# Designing a minibinder against ribosome-binding factor A

The starting design is a helical minibinder of 83 residues, and the model cannot place it on its target with any confidence. That target is bacterial ribosome-binding factor A. All structures and effects described here are computed by structure prediction, and none is measured.

Target sequence: MSERMRRVNEAVRSVVADALGDLQDPRIGLVTVTGVKITPDLREGKVFVSVLGNEKKRRASLAGLESATGFVQARLGRDLRLRRTPALTFEYDPSVEHGVHMSKLIEQLDPGPAPEPDDDEQTG

Starting design: NKKIEKVYKKGRRIYKKRKSKSKKDLSKIINEIIKELFKYFKDDEEDQDELKYLKVLVKQSDKMIAIQILNNLIKILEEILFQ

A model of the two together, with the target as the first chain:
């Protein structure tokens, strides 16, 4: 029952990721498509994205993606034979940022292998 | 320099064949590019931090995300090489 929608979501995610790779908008930084959720009636879809950088870069990238919605939707309609082309919205996915933050925090708490004879390094 | 151009050409070749490449193959070229970019941006702490972020992201991601990261890195390399 949800297997059809899983296939639709995967197909849309692939086309959207390729389309985003072709964008030339300088506001759009390093963006990755982490997920897609299309409604079963194919009228609407959410594209979840991870954006590298601070909040300012994230806002700029999302603004650029919103401006590119028509381009992405046109690519979607051309490359997929869906009953209709969903209206897309882009949403920030914080899950990748949370994983990266935890890894950086672990690196800061573990200063690496302490050189046993060297007293110059701060050990944790 | 020649190392940047070399990884750019290799990255483009692998990206063209991305659908037939494994996540491991993609991660390998991505890490090669990041290594050269660490050298290129050695005096820029913000760029160093962004490269560290990308290393973690590739490690924790699936093939589709790795493909997207590779394309983004190729764009950075093009900016360095061709403006």
């Amino acid at each position: 029952m949800s297997e059809r929608m899983r296939r639709v979501n995967e197909a849309v995610r692939s086309v959207v990721a390729d389309a985003l790779g072709d964008l030339q908008d300088p506001r759009i930084g390093l963006v990755t498509v982490t997920g897609v959720k299309i409604t079963p009636d194919l009228r609407e879809g959410k594209v979840f994205v991870s954006v590298l950088g601070n909040e300012k870069k994230r806002r700029a990238s999302l603004a650029g993606l919103e401006s590119a919605t028509g381009f992405v939707q046109a690519r979607l309609g051309r490359d997929l034979r869906l009953r209709r082309t969903p209206a897309l919205t882009f949403e920030y996915d914080p899950s990748v940022e949370h994983g990266v933050h935890m890894s950086k925090l672990i690196e800061q708490l573990d200063p690496g292998p302490a050189p046993e004879p060297d007293d110059d390094e701060q050990t944790g | 320099n020649k190392k940047i151009e070399k990884v750019y050409k290799k990255g483009r070749r692998i990206y063209k064949k991305r659908k037939s490449k494994s996540k491991k193959d993609l991660s390998k070229i991505i890490n090669e590019i990041i290594k050269e970019l660490f050298k290129y941006f050695k005096d820029d702490e913000e760029d160093q931090d962004e490269l560290k972020y990308l290393k973690v992201l590739v490690k924790q991601s699936d093939k589709m995300i790795a493909i997207q990261i590779l394309n983004n890195l190729i764009k950075i390399l093009e900016e360095i090489l061709f403006q």

Each round makes substitutions in the running best, initially the starting design, and is compared with it.

## 1. Asp49→Ser, Leu57→Arg and Gln68→Leu

Asp49 and Leu57 lie in the binder's third helix and Gln68 in its fourth, all without reliable contacts. What follows from removing an acid, adding a base and making position 68 hydrophobic?

Prediction: The variant is predicted to bind worse and is set aside. Its placement remains uncertain, so contacts cannot explain why.

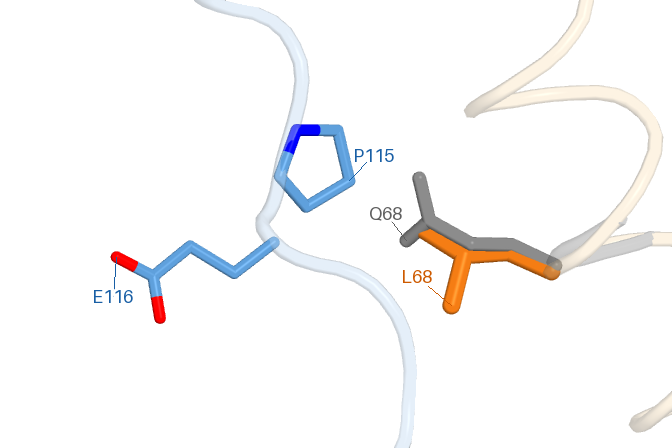
Gln68→Leu near target Pro115 and Glu116, with the old binder laid onto the new pose, the old side chain gray, the new one orange and target residues blue. These views use one predicted model apiece and draw its polar contacts as dashes; the text goes by what most predictions agree on, which may be fewer bonds.

## 2. Met64→Asn and Ile65→Val

Neither of these fourth-helix residues has a known partner. How does the binder fare with a polar side chain at 64 and a smaller one at 65?

Prediction: The pair is predicted to impair binding, and the starting design stays. There is still no trustworthy pose to interpret.

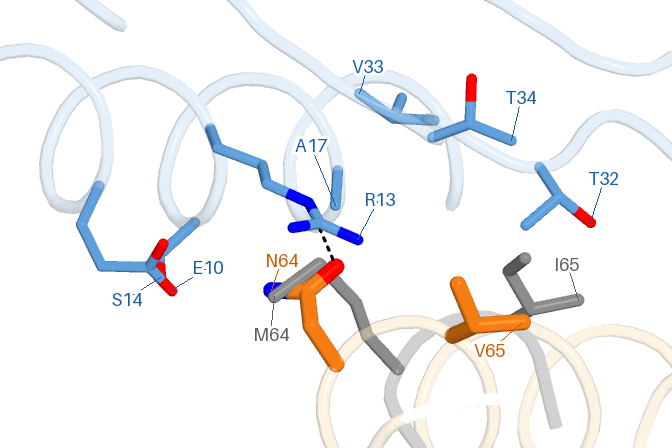
Met64→Asn and Ile65→Val with target Arg13, Ser14, Ala17 and Thr32 to Thr34.

## 3. Asn71→Arg

Asn71, further along the fourth helix, also has no assignable contact. What does a long, positive side chain do here?

Prediction: This variant is predicted to bind far better and becomes the running best. A confident pose appears, with Arg71 hydrogen-bonding to the backbone of target Ala17 and resting against Gly21. Arginine probably anchors the binder by reaching a helix backbone that asparagine is too short to engage.

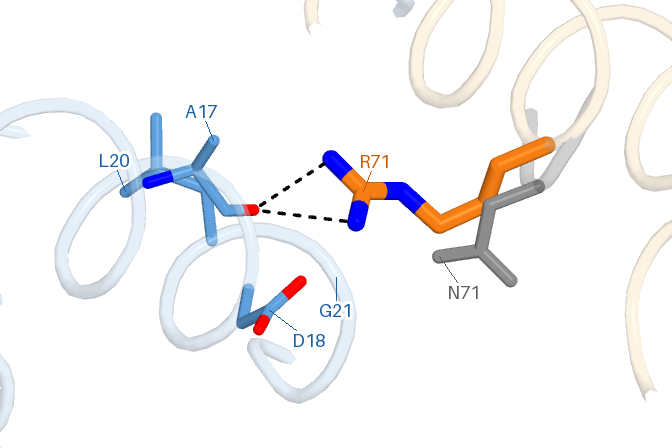
Asn71→Arg with target Ala17, Asp18, Leu20 and Gly21.

## 4. Glu50→Ile and Tyr53→Gln

In the third helix, Glu50 touches target Leu52 and forms a salt bridge with target Lys57. Tyr53 hydrogen-bonds to target Ser50 and lies against Leu52 and Val96. What comes of replacing both?

Prediction: Together they are predicted to improve binding and are carried forward. Ile50 sits against target Gly53, while Gln53 keeps the Leu52 and Val96 contacts and hydrogen-bonds to the Gly53 backbone. Binder Glu46 takes over the salt bridge, which may make Glu50 dispensable.

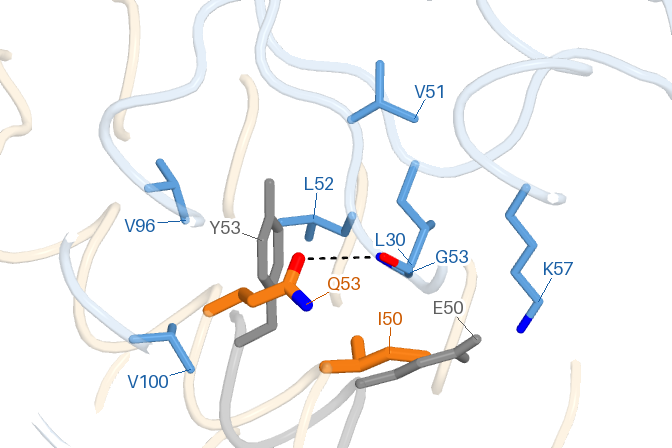
Tyr53→Gln and Glu50→Ile with target Leu52, Gly53, Lys57 and Val96.

## 5. Glu46→Trp, Asp49→Asn, Asp62→Lys and Asn72→Lys

Binder Glu46, Asp49 and the loop residue Asp62 pair with target Lys57, Lys104 and Arg13, respectively, and Glu46 also hydrogen-bonds to Asn54. In the fourth helix, Asn72 touches target Leu30 and hydrogen-bonds to Thr32 and the Val31 backbone. How does the interface respond?

Prediction: The variant is predicted to bind far worse and is dropped. The pose becomes unreliable. Removing acids that face basic target residues is a plausible cause, as is losing Asn72's hydrogen bonds.

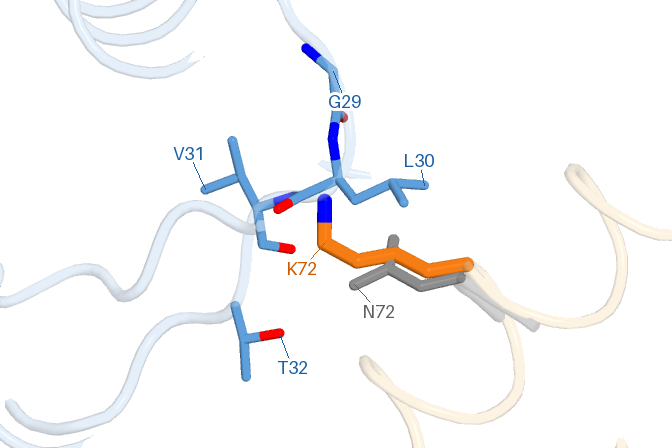
Asn72→Lys, laid onto the earlier design's pose, with target Gly29 to Thr32.

## 6. Asp62→Ser and Arg71→Ala

Binder Asp62 pairs with target Arg13, and Arg71 meets Ala17 and Gly21 on the same target helix. What happens with small, neutral residues in their place?

Prediction: The substitutions are predicted to impair binding severely and are not kept. The model can no longer place the binder. Round 3 makes Arg71 the natural suspect, although the lost salt bridge may also matter.

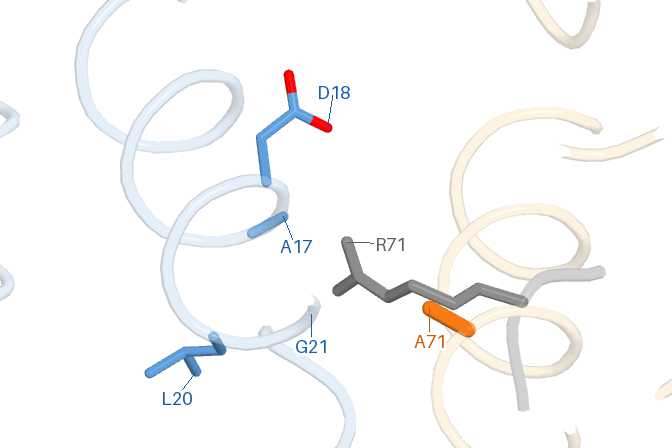
Arg71→Ala with target Ala17, Asp18, Leu20 and Gly21.

## 7. Met64→Leu

Binder Met64 lies against Arg13, Ser14 and Ala17 of the target helix. Does exchanging one hydrophobic side chain for another matter?

Prediction: Leucine is predicted to bind better and joins the running best. Its partners are the same, so the contacts alone do not explain the gain. A less flexible, branched side chain may fit this surface more snugly.

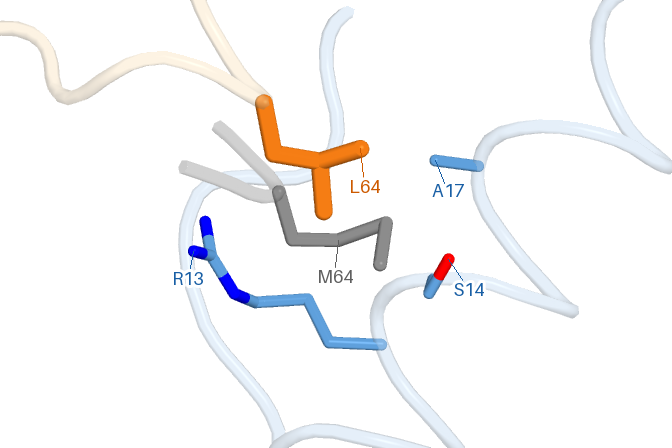
Met64→Leu with target Arg13, Ser14 and Ala17.

## 8. Lys24→Pro

Lys24, in the binder's second helix, has no consistent contact with the target. What does proline do here?

Prediction: Predicted binding is essentially unchanged, and Lys24 stays. Proline makes no lasting contact either. It can disrupt helices, but this position appears to tolerate it.

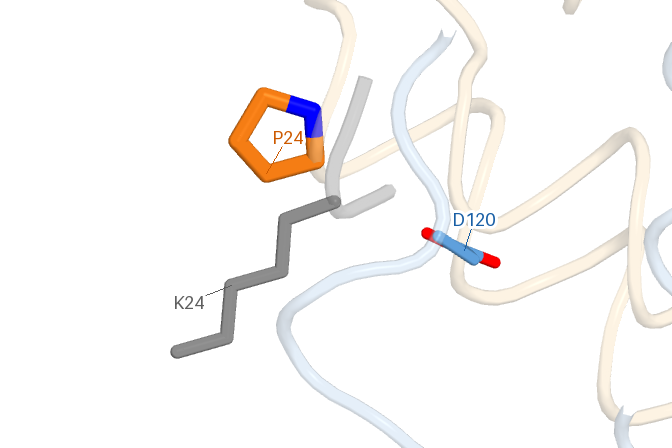
Lys24→Pro with target Asp120.

## 9. Ser20→Arg, Leu57→Met, Gln60→Tyr and Ser61→Gly

Binder Leu57 touches target Thr32, Ser50 and Val96. Ser20 in the first helix, Gln60 in the third and Ser61 in the following loop have no regular partners. What is their combined effect?

Prediction: The set is predicted to improve binding, and all four are retained. Met57 keeps Thr32 and Val96 but not Ser50, the other new residues make no lasting contacts, and binder Val56 leaves Val96. These contacts offer no clear reason for the gain.

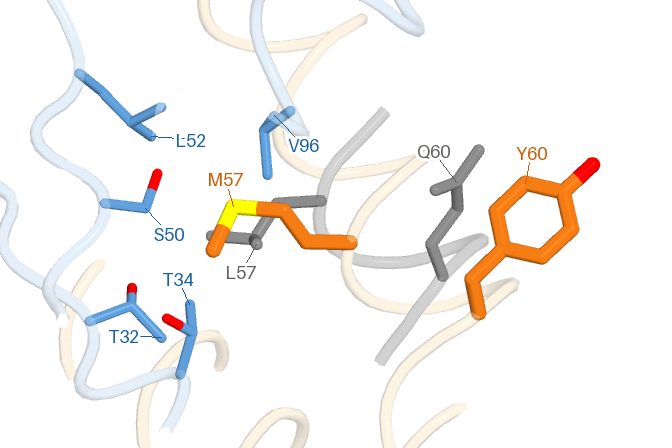
Leu57→Met and Gln60→Tyr with target Thr32, Ser50, Leu52 and Val96.

## 10. Ile50→Val, Leu54→Ala, Ile65→Val and Gln68→Phe

Binder Ile50 and Leu54 cover target Leu52, with Ile50 also meeting Gly53, and Ile65 touches Thr34. Gln68 sits against target Ala17, Thr32 and Val33 and hydrogen-bonds to the Val33 backbone. How do three smaller side chains and an aromatic ring fare?

Prediction: This variant is predicted to bind far worse and is discarded. The pose shifts, Ala54 only grazes Leu52, and binder Leu64 loses Ala17. Phe68 additionally reaches Leu20 and Val31 but cannot make glutamine's hydrogen bond. That loss and the thinner cover over Leu52 may both contribute.

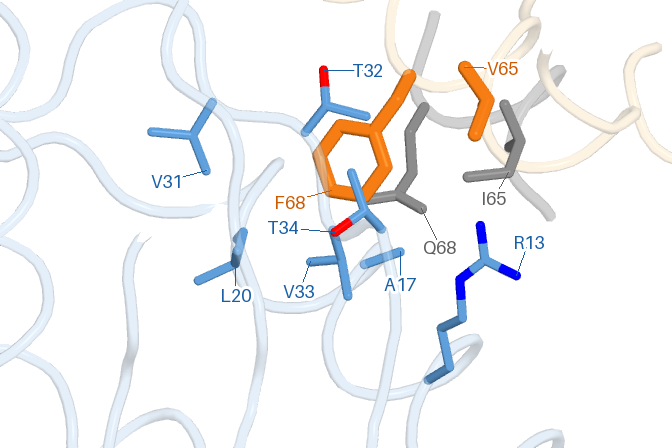
Gln68→Phe and Ile65→Val with target Ala17, Leu20 and Val31 to Thr34.

## 11. Met57→His, Arg71→Asp and Asn72→Trp

Binder Met57 touches target Thr32 and Val96, Arg71 holds the Ala17 backbone, and Asn72 bonds to Val31 and Thr32. What do two rings and a charge reversal bring?

Prediction: The combination is predicted to impair binding, so the running best stands. In a shifted pose, His57 keeps only Val96, Asp71 scarcely reaches Gly21, and Trp72 touches Leu30 without asparagine's hydrogen bonds. Binder Gln68 and Lys75 find new backbone partners, apparently without making up the loss.

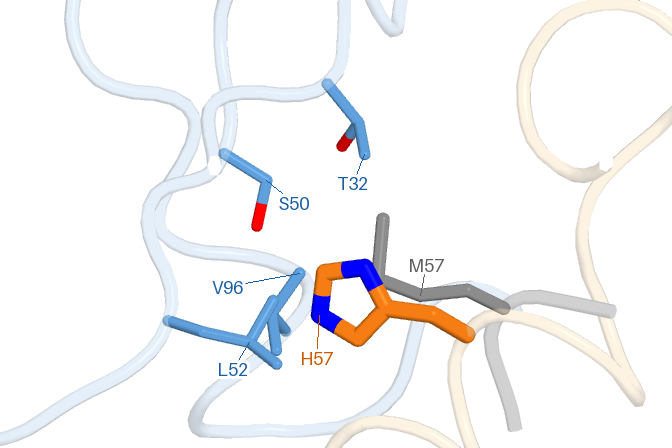
Met57→His with target Thr32, Ser50, Leu52 and Val96.

## 12. Glu46→Asn, Gln53→Ala and Gln68→Ser

Binder Glu46 pairs with target Lys57, Gln53 lies against Leu52, Val96 and Val100, and Gln68 bonds to the Val33 backbone. What happens when all three are shortened?

Prediction: The design is predicted to bind far worse and is not kept. Asn46 loses the salt bridge, Ala53 only brushes its neighbours, and Ser68 bonds to Val31 and Thr32 instead. The binder shifts, and Leu64 and Arg71 lose their hold on Ala17. Side-chain reach may therefore matter alongside polarity.

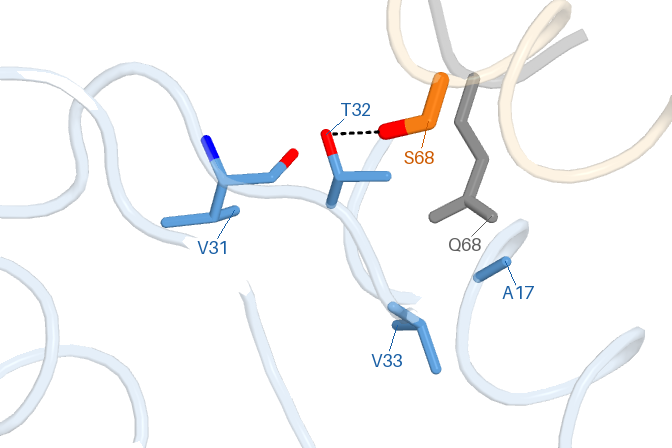
Gln68→Ser with target Ala17, Val31, Thr32 and Val33.

## 13. Lys17→Arg and Glu45→Lys

Lys17 in the binder's first helix and Glu45 in its third have no persistent target contacts. Does a conservative swap plus a charge reversal register?

Prediction: Binding is predicted to stay about the same, and neither is adopted. The new residues also lack steady partners, which probably explains the indifference.

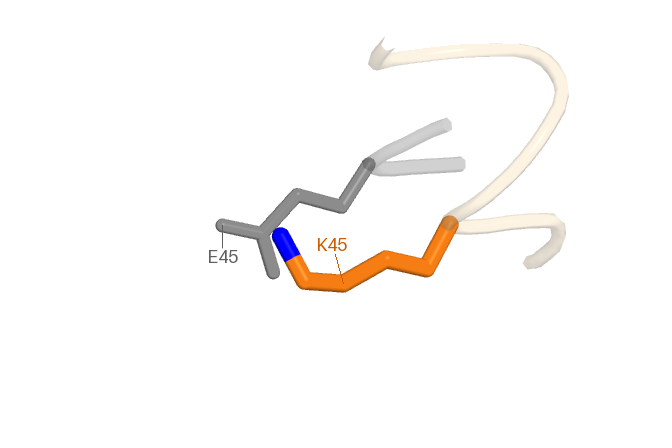
Glu45→Lys, with no target residue close enough to be drawn.

## 14. Asp62→Glu, Gln68→His, Arg71→Glu and Ile76→Phe

Binder Asp62 pairs with target Arg13, Gln68 and Arg71 bond to the backbones of Val33 and Ala17, and Ile76 touches Leu30. How does this face respond to remodelling?

Prediction: These substitutions are predicted to impair binding greatly and are dropped. No dependable pose remains. Changing both backbone-binding residues is a likely cause, though no substitution is isolated.

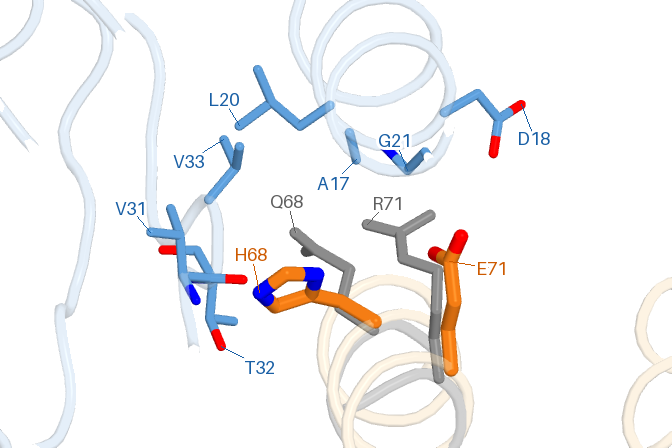
Gln68→His and Arg71→Glu, laid onto the earlier design's pose, with target Ala17, Gly21 and Val31 to Val33.

## 15. Ile50→Leu, Gln53→Leu, Lys55→Tyr and Val56→Lys

Along the third helix, Ile50 touches target Leu52 and Gly53, Gln53 meets Leu52, Val96 and Val100, and Val56 touches Val100. Lys55 has no regular partner. What does changing all four do?

Prediction: The variant is predicted to bind about equally well, and the running best is unchanged. Leu50 keeps Leu52 and Leu53 keeps Val96, while Tyr55 and Lys56 have no lasting contacts. As the pose shifts, binder Lys75 reaches Gly29 and Leu30, perhaps offsetting the losses.

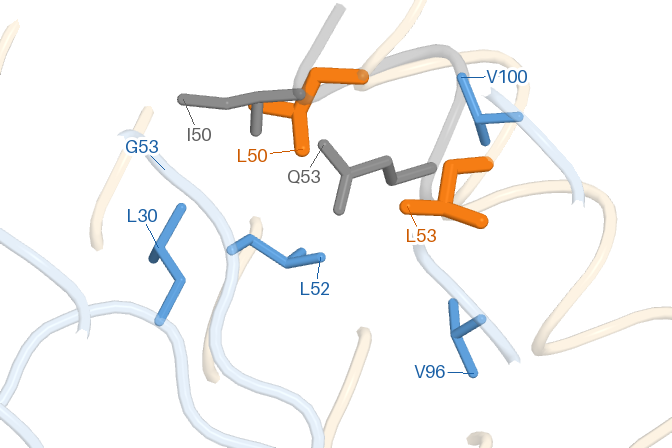
Gln53→Leu and Ile50→Leu with target Leu52, Gly53, Val96 and Val100.

## 16. Ile29→Val, Val56→Glu and Ile69→Val

Binder Val56 touches target Val100, while Ile29 in the second helix and Ile69 in the fourth have no consistent target contact. What follows from adding an acid and trimming both isoleucines?

Prediction: The variant is predicted to bind better and becomes the running best. Glu56 hydrogen-bonds to target His101, and binder Tyr60 settles against the same ring. Lys75 bonds to the Gly29 backbone, while Ile65 leaves Thr34. Engaging His101 is a plausible reason, although the new valines could act indirectly.

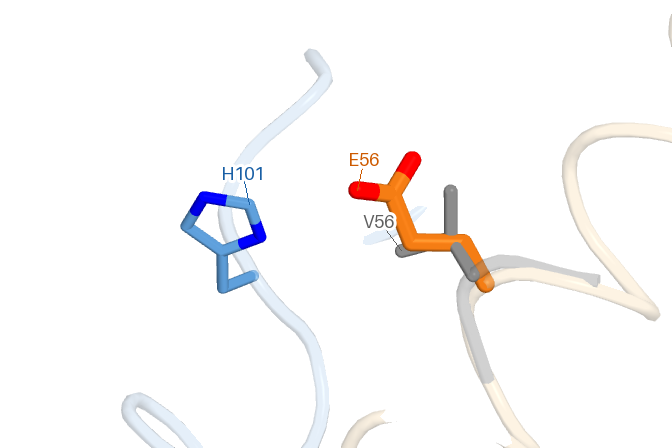
Val56→Glu with target His101, the old binder laid onto the new pose.

## 17. Gln68→Tyr

Binder Gln68 sits between target Ala17 and the strand bearing Thr32 and Val33, bonding to that strand's backbone. How does a larger hydrogen-bonding residue compare?

Prediction: Tyrosine is predicted to bind far worse, so Gln68 stays. This substitution alone leaves the placement uncertain. Glutamine's slim amide probably suits the site in both size and geometry, consistent with the setbacks in variants carrying Phe, Ser or His here.

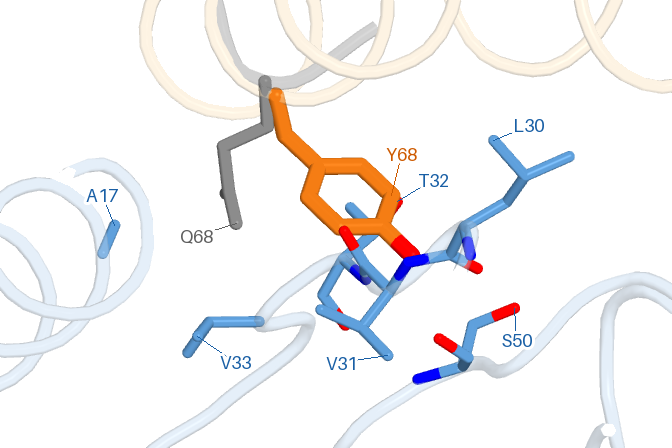
Gln68→Tyr, laid onto the earlier design's pose, with target Ala17 and Leu30 to Val33.

## 18. Gln53→Tyr and Met57→Leu

Binder Gln53 touches target Leu52 and Val96, and Met57 now spans Thr32, Leu52, Val96 and Met102. What happens when both return to their starting residues?

Prediction: The reversal is predicted to impair binding sharply and is not adopted. Tyr53 regains its bond to Ser50 but loses Val96, and Leu57 keeps only Thr32 and Val96. The shifted pose also separates binder Leu54 from Leu52, Tyr60 from His101 and Lys75 from Gly29. The more flexible glutamine and methionine may let the helix seat more fully.

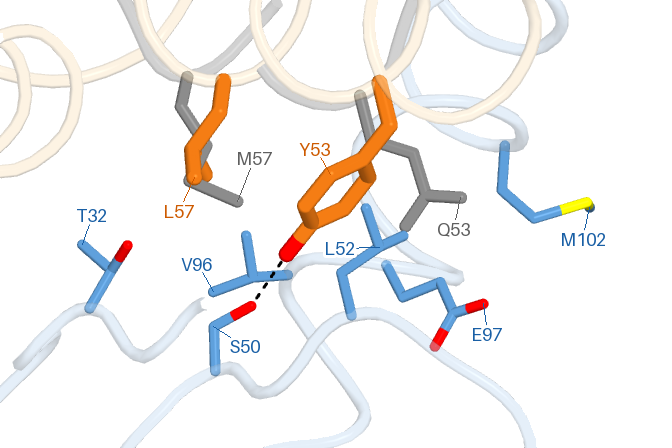
Met57→Leu and Gln53→Tyr with target Thr32, Ser50, Leu52, Val96 and Met102.

## What this target wants from a binder

The best design overall comes from round 16 and retains the substitutions of rounds 3, 4, 7 and 9. It has a confident modelled interface and is predicted to bind far better than the start.

Final design: NKKIEKVYKKGRRIYKKRKRKSKKDLSKVINEIIKELFKYFKDDEEDQDILKQLKEMVKYGDKLIAIQVLRNLIKILEEILFQ

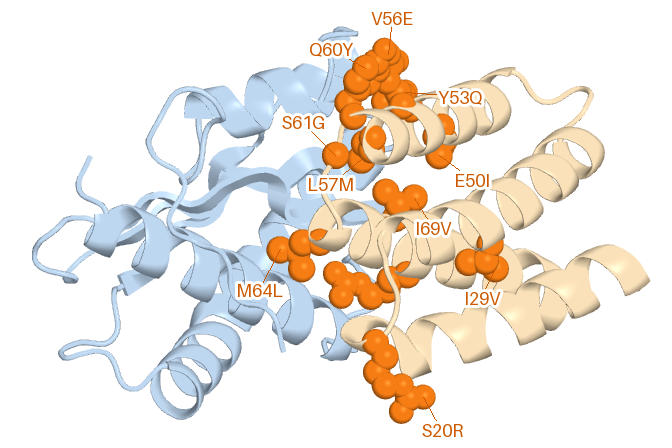
The whole final complex, with the target pale blue, the binder pale orange and side chains that differ from the start as orange spheres.

On the binder's fourth helix, the predictions favor polar side chains that reach the target's backbone: Arg71 to Ala17, Gln68 to Val33, Asn72 to Val31 and Lys75 to Gly29. Hydrophobic residues flank them, with Leu64 against the target helix, Ile65 on Ile106 and Ile76 on Leu30. Single substitutions directly support Arg71, Gln68 and Leu64, while the rest depends on combined changes and modelled contacts.

On the third helix, the predictions favor hydrophobic cover of target Leu52 by Ile50 and Leu54, flexible Gln53 and Met57 reaching across to Val96, and Glu56 and Tyr60 beside His101. At the edges, binder Arg18 pairs with target Asp18, and binder Asp62 with target Arg13, despite the like charge of nearby Glu10.

The predictions argue against rings or a short side chain at 68, small or acidic residues at 71, restoring Tyr53 and Leu57 together, and stripping away several salt bridges or hydrophobic contacts at once.